The target is a minor tail protein, or possibly one domain of it. The site of interest is a helical stretch with both hydrophobic and charged side chains, together with neighbouring loops and strands.

Target sequence: MSFEEVENARMIRTEHGHTPEPEFDQTWPDLVKLRWSAALIRDQTGLSVTVHEANYSIGGVQQTGCYSVHLRYGATSSASGPHSYDSAWTYLNGIRAGAQAVQNQ

The binder is a nanobody (VHH), and it starts as: EVQLVESGGGLVQPGRSLTLSCAASGFTSTLDLVGWYRQAPGKQRELVAAIGNDRTGYADSVKGRFTISRDNAKNSIYLQMNSLRPEDTALYYCAADDEEREPLYWGQGTQVTVSS

Predicted structure:
């Protein structure tokens, strides 16, 4: 995480205030949970993090419940996936933890 | 340029109904994820309802009483609130995600007060 990224996250957090993560129960759809987590990471840190369905077909059989996590960083970008829900959740938490560690230095 | 404007709040008696509206403008695409949050005095903001592609979610405290819906042609989102209780008193916000623009956008809120 670069210094510029930390400064951008601090600026965005100051403008919007710190929004606590919502508590989800079992009935919230998986995609909704992942996208709200990504949106809160953007709000809290300023990182450009998005989540998309990444379903695909193998031999005419659709593979569902798959997600990609995209991170844009100034002029660079990356995509990670396809992920299961649990893998996407873990990946997003790693992004958040890394950004918060830089902010606290 | 990008705006979310809530409306429909007011003072009502317990057991009555209100419909909140959230008008979105300045977005370049159909909103992908929209939620209604509320914040009571001295409490943290909580998510009460959300709508994505074809799925909705609700907090346990509002299930069966509140219904979220959207009208993509009008770029508007609604929260139908039935059987209102004093505990529903809060400032209600809509929040929206347009992944093309990437920031999470918030409205300024509309007050709902449920009191005898």
């Amino acid at each position: 995480m670069s210094f510029e990224e930390v400064e951008n996250a601090r600026m965005i957090r100051t403008e919007h205030g710190h929004t606590p993560e919502p508590e989800f129960d079992q009935t919230w759809p998986d995609l909704v949970k992942l996208r709200w987590s990504a949106a809160l990471i953007r709000d809290q840190t300023g990182l450009s993090v998005t989540v998309h369905e990444a379903n695909y077909s193998i031999g005419g059989v659709q593979q569902t419940g798959c997600y990609s996590v995209h991170l844009r960083y100034g002029a660079t970008s990356s995509a990670s996936g396809p992920h299961s829900y649990d893998s996407a959740w873990t990946y997003l938490n790693g992004i958040r933890a890394g950004a918060q560690a830089v902010q606290n230095q | 340029e990008v705006q979310l404007v809530e409306s429909g709040g007011g003072l009502v008696q317990p057991g009555r109904s209100l419909t909140l509206s959230c008008a979105a403008s300045g977005f370049t695409s159909t909103l992908d994820l929209v939620g209604w949050y509320r914040q009571a005095p001295g409490k943290q903001r909580e998510l009460v309802a959300a709508i994505g592609n074809d799925r909705t979610g609700y907090a346990d405290s509002v299930k069966g009483r509140f219904t979220i819906s959207r009208d993509n042609a009008k770029n508007s989102i609604y929260l139908q609130m039935n059987s209102l209780r004093p505990e529903d008193t809060a400032l209600y916000y809509c929040a929206a995600d347009d992944e093309e623009r990437e920031p999470l956008y918030w409205g300024q809120g509309t007050q709902v007060t449920v009191s005898s």

Numbering runs sequentially along each chain and follows no antibody scheme. Every structure and outcome here is computed, and none rests on a binding measurement.

The first mutant changes aspartate 32 to isoleucine in the binder's CDR1. The starting design cannot be placed reliably on the target, so the aspartate has no assignable partner. The substitution is predicted to weaken binding. The mutant's placement is uncertain too, leaving no contacts to explain the result.

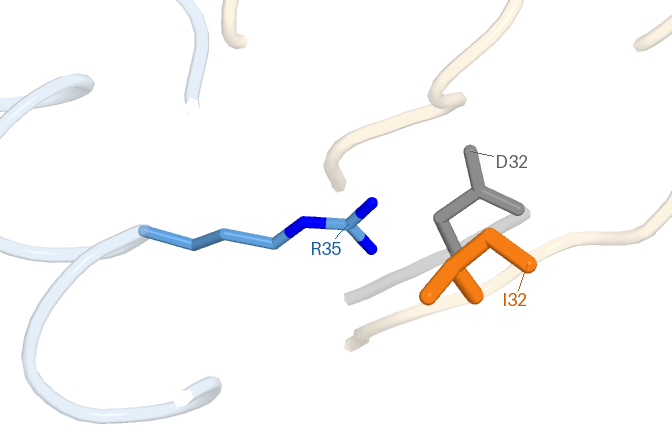
Aspartate 32 to isoleucine is shown with target Arg35, the old side chain in gray, the new one in orange and the target in blue. Dashes in these pictures mark polar contacts in a single prediction; the discussion ignores those that don't recur across predictions.

In CDR3, where the starting contacts are equally unknown, glutamate 102 to valine trades a charge for a small branched hydrocarbon. This mutant comes out behind the start in the prediction. It has no dependable pose, and simply removing the acid seems insufficient to give it one.

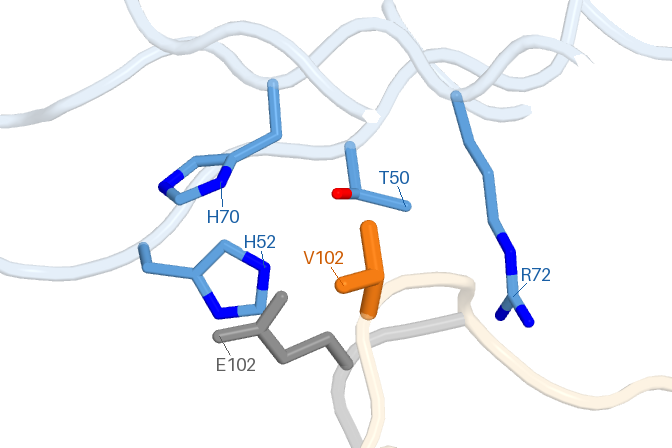
Glutamate 102 to valine is shown with target Thr50, His52, His70 and Arg72, the old binder overlaid on the new pose.

Leucine 104 to glycine strips a CDR3 side chain from the starting design. Predicted binding is reduced. Glycine gives up hydrophobic surface and loosens the backbone, and either could matter, but the complex is too uncertain to tell.

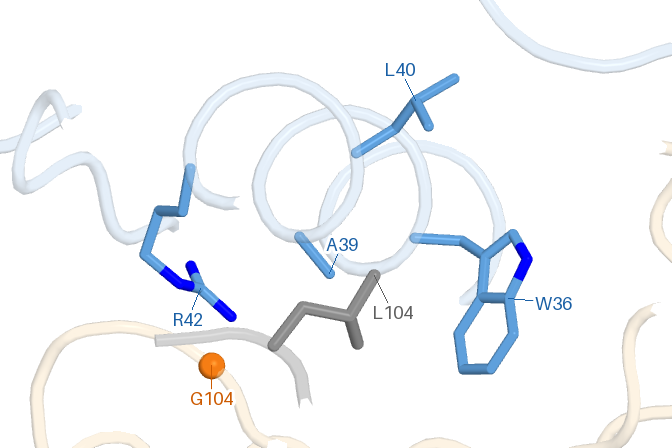
Leucine 104 to glycine is shown with target Trp36, Ala39, Leu40 and Arg42.

Glycine 57 to phenylalanine puts an aromatic ring in CDR2 where there was no side chain. The mutant is expected to be a weaker binder than the start. Its position on the target is unresolved, so no particular clash can be blamed.

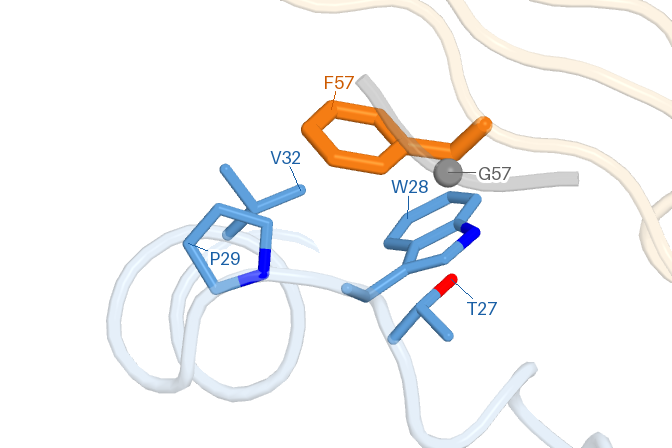
Glycine 57 to phenylalanine appears with target Thr27, Trp28, Pro29 and Val32.

Back in CDR1, leucine 33 to phenylalanine keeps the position hydrophobic while making it larger and flatter. This is a poorer predicted binder. Neither version docks convincingly, and the cause stays open.

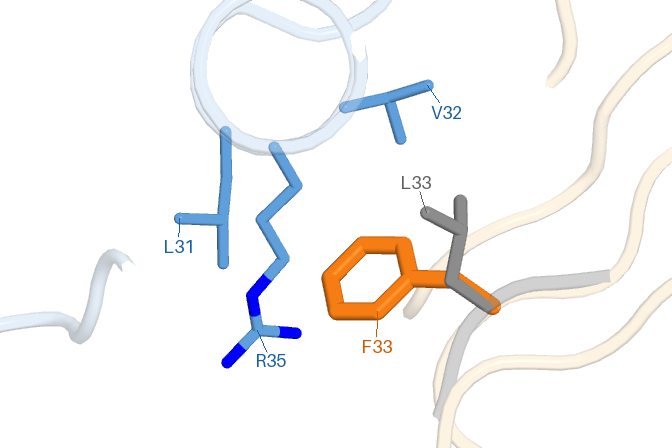
Leucine 33 to phenylalanine appears with target Leu31, Val32 and Arg35, the old binder superposed on the new pose.

Glycine 57 to tyrosine brings a ring to CDR2 again, now with a hydroxyl. It is predicted to weaken binding relative to the start. No reliable pose emerges, though the two aromatic results together suggest that bulk is unwelcome here.

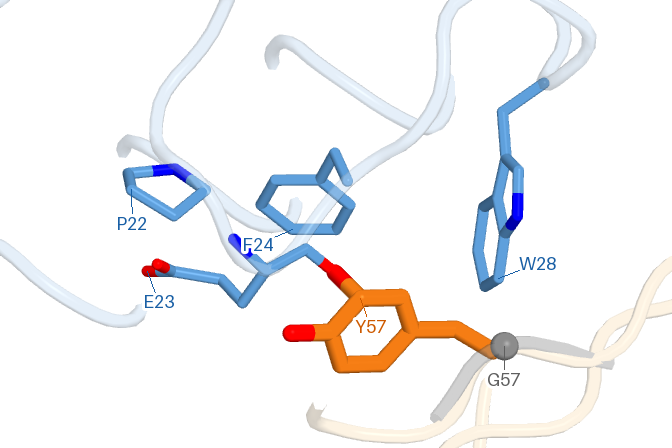
Glycine 57 to tyrosine is drawn with target Pro22, Glu23, Phe24 and Trp28, the old binder overlaid on the new pose.

Leucine 33 to aspartate replaces the CDR1 hydrocarbon with a short acid. In the prediction it comes out behind, again without a trustworthy placement. Since phenylalanine is also disfavored, both the shape and the nonpolar character of leucine may count.

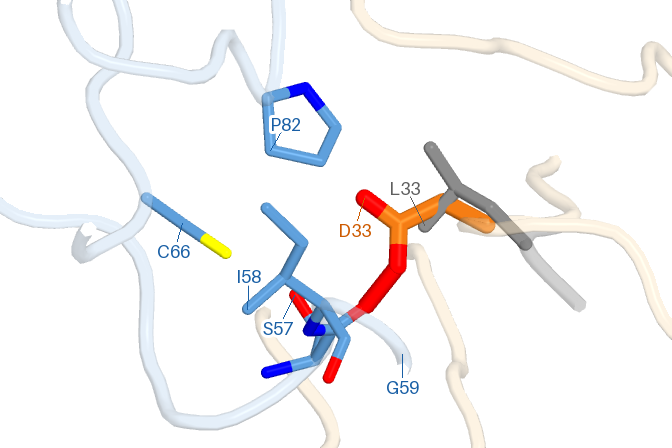
Leucine 33 to aspartate is drawn with target Ser57, Ile58, Gly59, Cys66 and Pro82, the old binder superposed on the new pose.

Glutamate 99 to valine removes a different CDR3 acid, whose partners are likewise undefined. Predicted binding is reduced, and there is no credible interface to say why. The starting design is still the current lead.

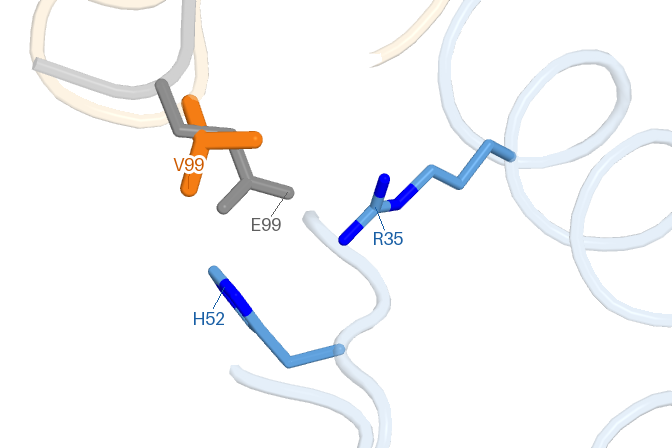
Glutamate 99 to valine is shown with target Arg35 and His52, the old binder overlaid on the new pose.

Glutamate 102 to histidine exchanges an acid with no assigned contacts for a mostly neutral, polar ring. This is predicted to strengthen binding greatly, and the mutant becomes the current lead. The nanobody now takes a definite pose, with His102 making a backbone hydrogen bond to target Arg42. A backbone bond does not by itself explain a side-chain preference. Valine also removes the charge and does not help, so the ring's shape or polarity probably contributes.

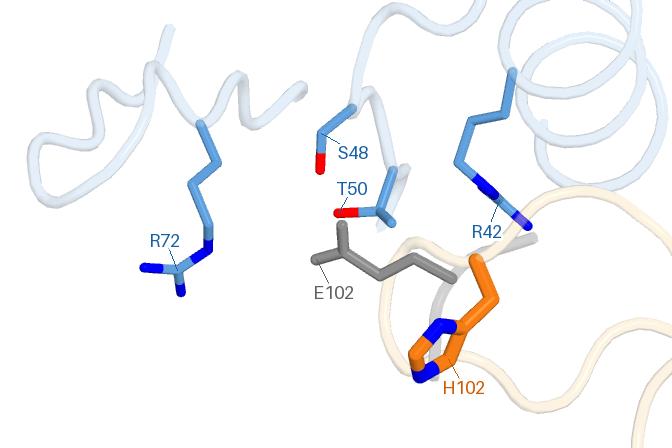
Glutamate 102 to histidine is shown with target Arg42, Ser48, Thr50 and Arg72.

With His102 carried forward, the next substitution is leucine 33 to methionine. The leucine rests against Arg35 and Trp36 on the target helix. The mutant is expected to be a weaker binder. Methionine keeps both contacts and adds target Val32, but binder Ala50 loses its packing against target Trp36, as does binder Asn53 against target Leu31. The longer chain seems to gain its contact at the expense of CDR2.

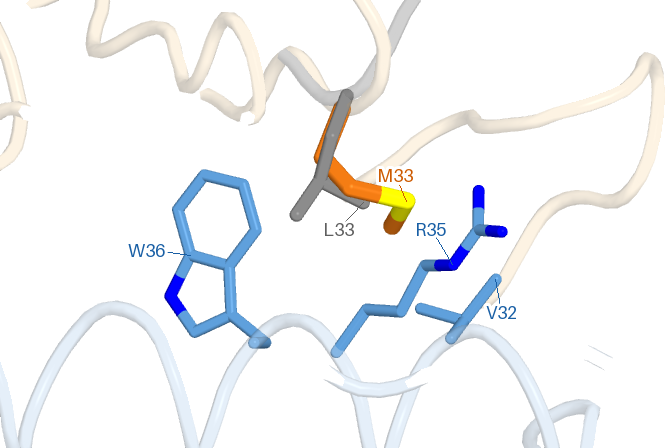
Leucine 33 to methionine appears with target Val32, Arg35 and Trp36.

Glycine 52 to asparagine alters a CDR2 residue that only grazes target Val32 and Arg35. Predicted binding is essentially unchanged, and the current lead keeps its glycine. The asparagine brushes the same pair plus target Leu31. Binder Arg55 takes over the packing against Leu31 from binder Asn53, which also loses its hydrogen bond to target Arg35, so the gains and losses may roughly cancel.

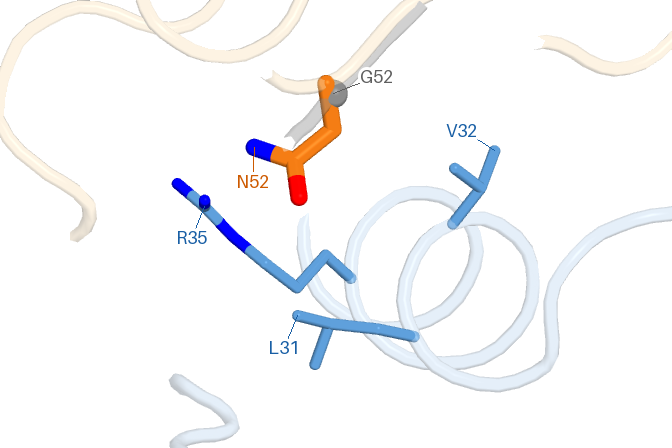
Glycine 52 to asparagine appears with target Leu31, Val32 and Arg35.

Glycine 57 to methionine adds a flexible side chain where CDR2 lightly meets target Trp28 and Pro29. The mutant comes out far behind in the prediction and can no longer be placed with confidence. All three large replacements at this position are disfavored, which suggests either too little room or a backbone shape that needs glycine.

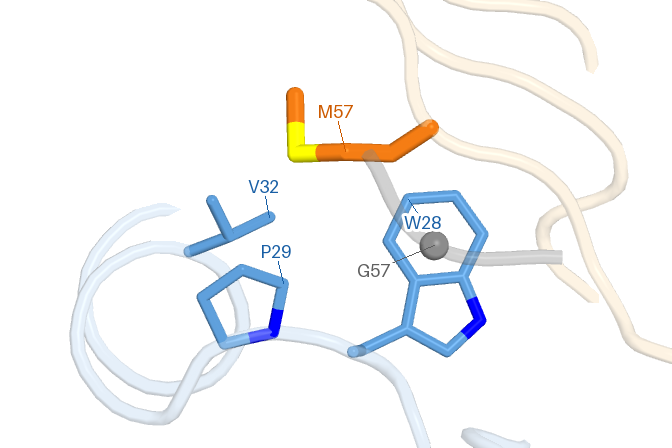
Glycine 57 to methionine is drawn with target Trp28, Pro29 and Val32.

Glutamate 99 to arginine reverses a CDR3 charge. In the current lead, the glutamate lies against target Arg35 and forms a salt bridge with it. Predicted binding is sharply reduced, and the defined pose is lost. The likely reason is that an attractive pair has been replaced by two positive groups.

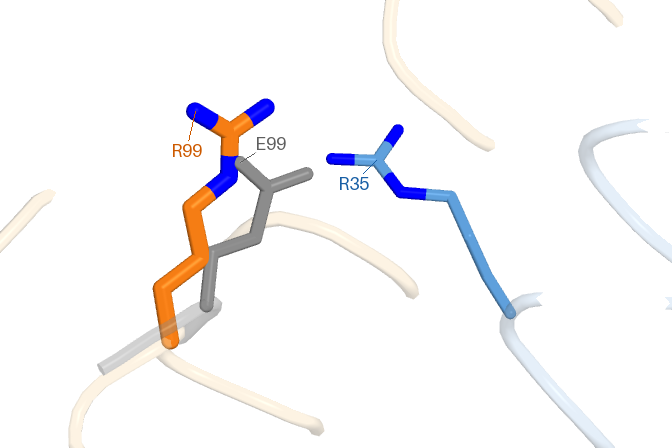
Glutamate 99 to arginine is drawn with target Arg35.

Arginine 101 to glutamate makes the opposite reversal in the same loop. This arginine packs against target Ser48 and Arg72, bringing its positive charge close to that of Arg72. The mutant is a much poorer predicted binder, with no reliable placement. The contacts do not explain this, since an acid ought to suit a nearby arginine. One possibility is that CDR3, already acidic from Asp97 through Glu100, needs a positive residue to hold its shape.

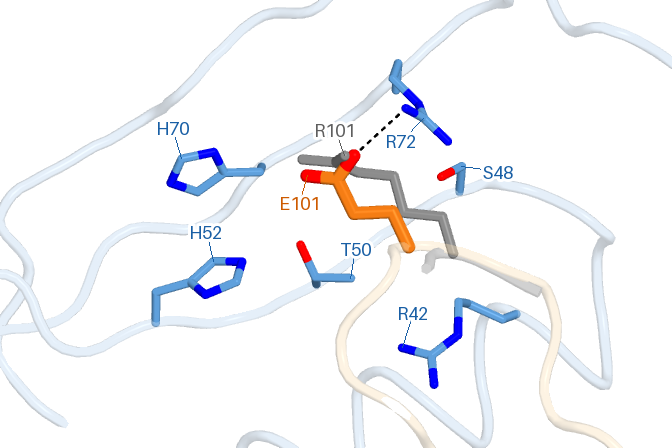
Arginine 101 to glutamate is shown with target Arg42, Ser48, Thr50, His52, His70 and Arg72.

Proline 103 to lysine changes a CDR3 residue that makes only glancing contact with target Asp43. Predicted binding is improved, and Lys103 joins His102 in the current lead. The lysine itself merely skims target Arg42, and the larger changes are next door. Binder His102 now packs against target Arg42, Thr50 and Arg72, while binder Arg101 gives up its contacts with Ser48 and Arg72, ending the close approach of like charges. Removing the proline's backbone constraint plausibly lets the loop settle, though the added charge could also play a part.

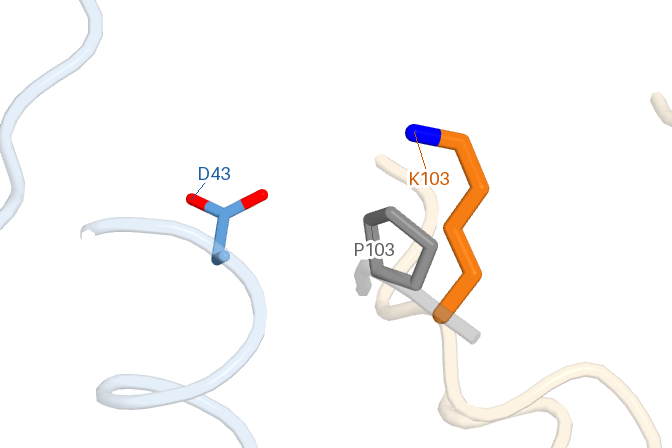
Proline 103 to lysine is shown with target Asp43.

On this background, alanine 95 to tyrosine enlarges a residue at the base of CDR3 whose methyl group sits against target Trp36. The substitution is predicted to weaken binding severely, and the docking becomes uncertain. The tryptophan probably occupies the space that a tyrosine ring would need.

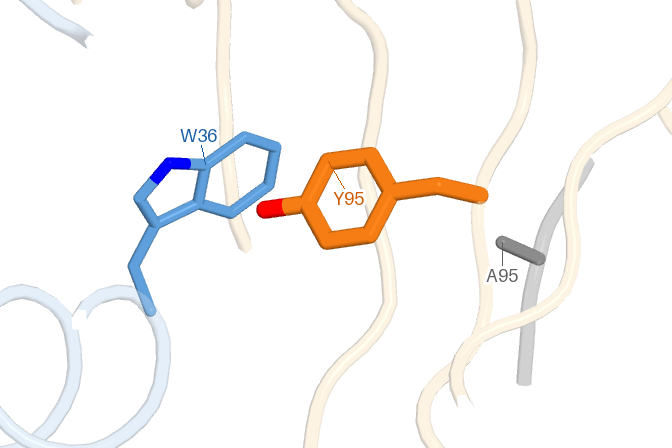
Alanine 95 to tyrosine appears with target Trp36.

Aspartate 97 to leucine puts a hydrocarbon of similar shape in place of the CDR3 acid that pairs with target Arg42. The mutant is expected to be a far weaker binder, and it has no settled pose. Leucine cannot make the salt bridge, which suggests that this charge pair helps anchor the loop.

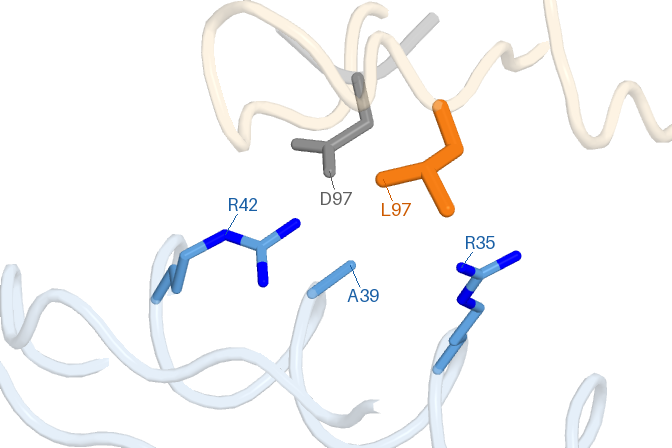
Aspartate 97 to leucine appears with target Arg35, Ala39 and Arg42.

Glutamate 99 to lysine places an amine at the CDR3 position that forms a salt bridge with target Arg35. This mutant comes out far behind the current lead in the prediction. A pose survives, but the lysine hardly reaches Arg35. Packing is also lost from binder Arg45, Lys63 and Leu104 to target Thr19, Thr27 and Asp43, respectively. Together with the valine and arginine results, this points to a need for negative charge at position 99.

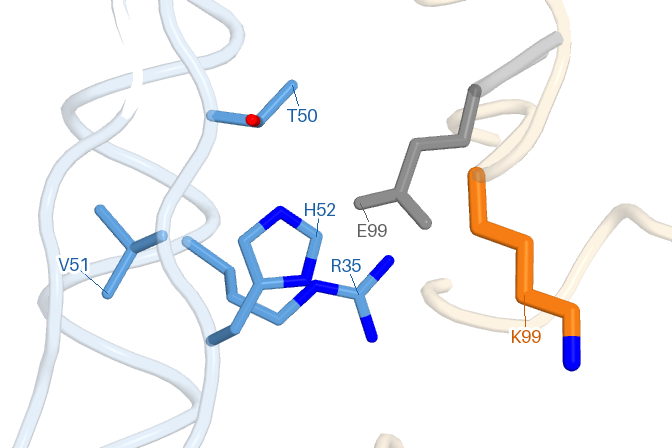
Glutamate 99 to lysine is drawn with target Arg35, Thr50, Val51 and His52.

The best design overall carries two substitutions, glutamate 102 to histidine and proline 103 to lysine. It is a far better predicted binder than the start, and its interface is modelled with moderate confidence.

Its sequence is: EVQLVESGGGLVQPGRSLTLSCAASGFTSTLDLVGWYRQAPGKQRELVAAIGNDRTGYADSVKGRFTISRDNAKNSIYLQMNSLRPEDTALYYCAADDEERHKLYWGQGTQVTVSS

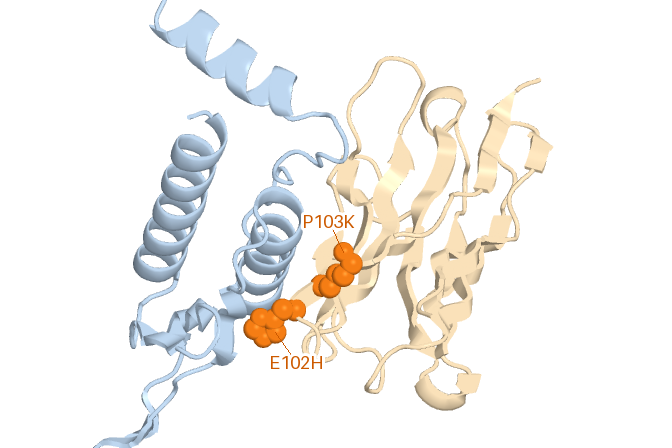
The whole final complex is shown with the target in pale blue, the binder in pale orange and the side chains that differ from the start as orange spheres.

The predictions favor a binder that surrounds the target's tryptophans with well-fitted side chains and meets its helical arginines with acids. Binder Leu33, Tyr37, Leu47, Ala50 and Ala95 gather around target Trp36, with Leu47 and Ala50 also covering Trp28. Binder Asp32 and Glu99 pair with target Arg35, and binder Asp97 with target Arg42. The framework extends the modelled interface, with its Tyr37, Arg45 and Trp106 against target Thr19 and its Lys63 paired with target Asp25, although no mutant tests these positions.

In CDR3, the preference is for histidine at 102, where it packs among target Arg42, Ser48, Thr50 and Arg72 and hydrogen bonds to both arginines. Lysine is favored over proline at 103, and leucine over glycine at 104, where it lies against target Ala39 and Asp43. The predictions argue against bulk at binder positions 57 and 95, against trading Leu33 for a longer, aromatic or acidic side chain, and against glutamate at 101. They favor keeping the acids at 32, 97 and 99, and especially avoiding a positive charge at 99, opposite target Arg35.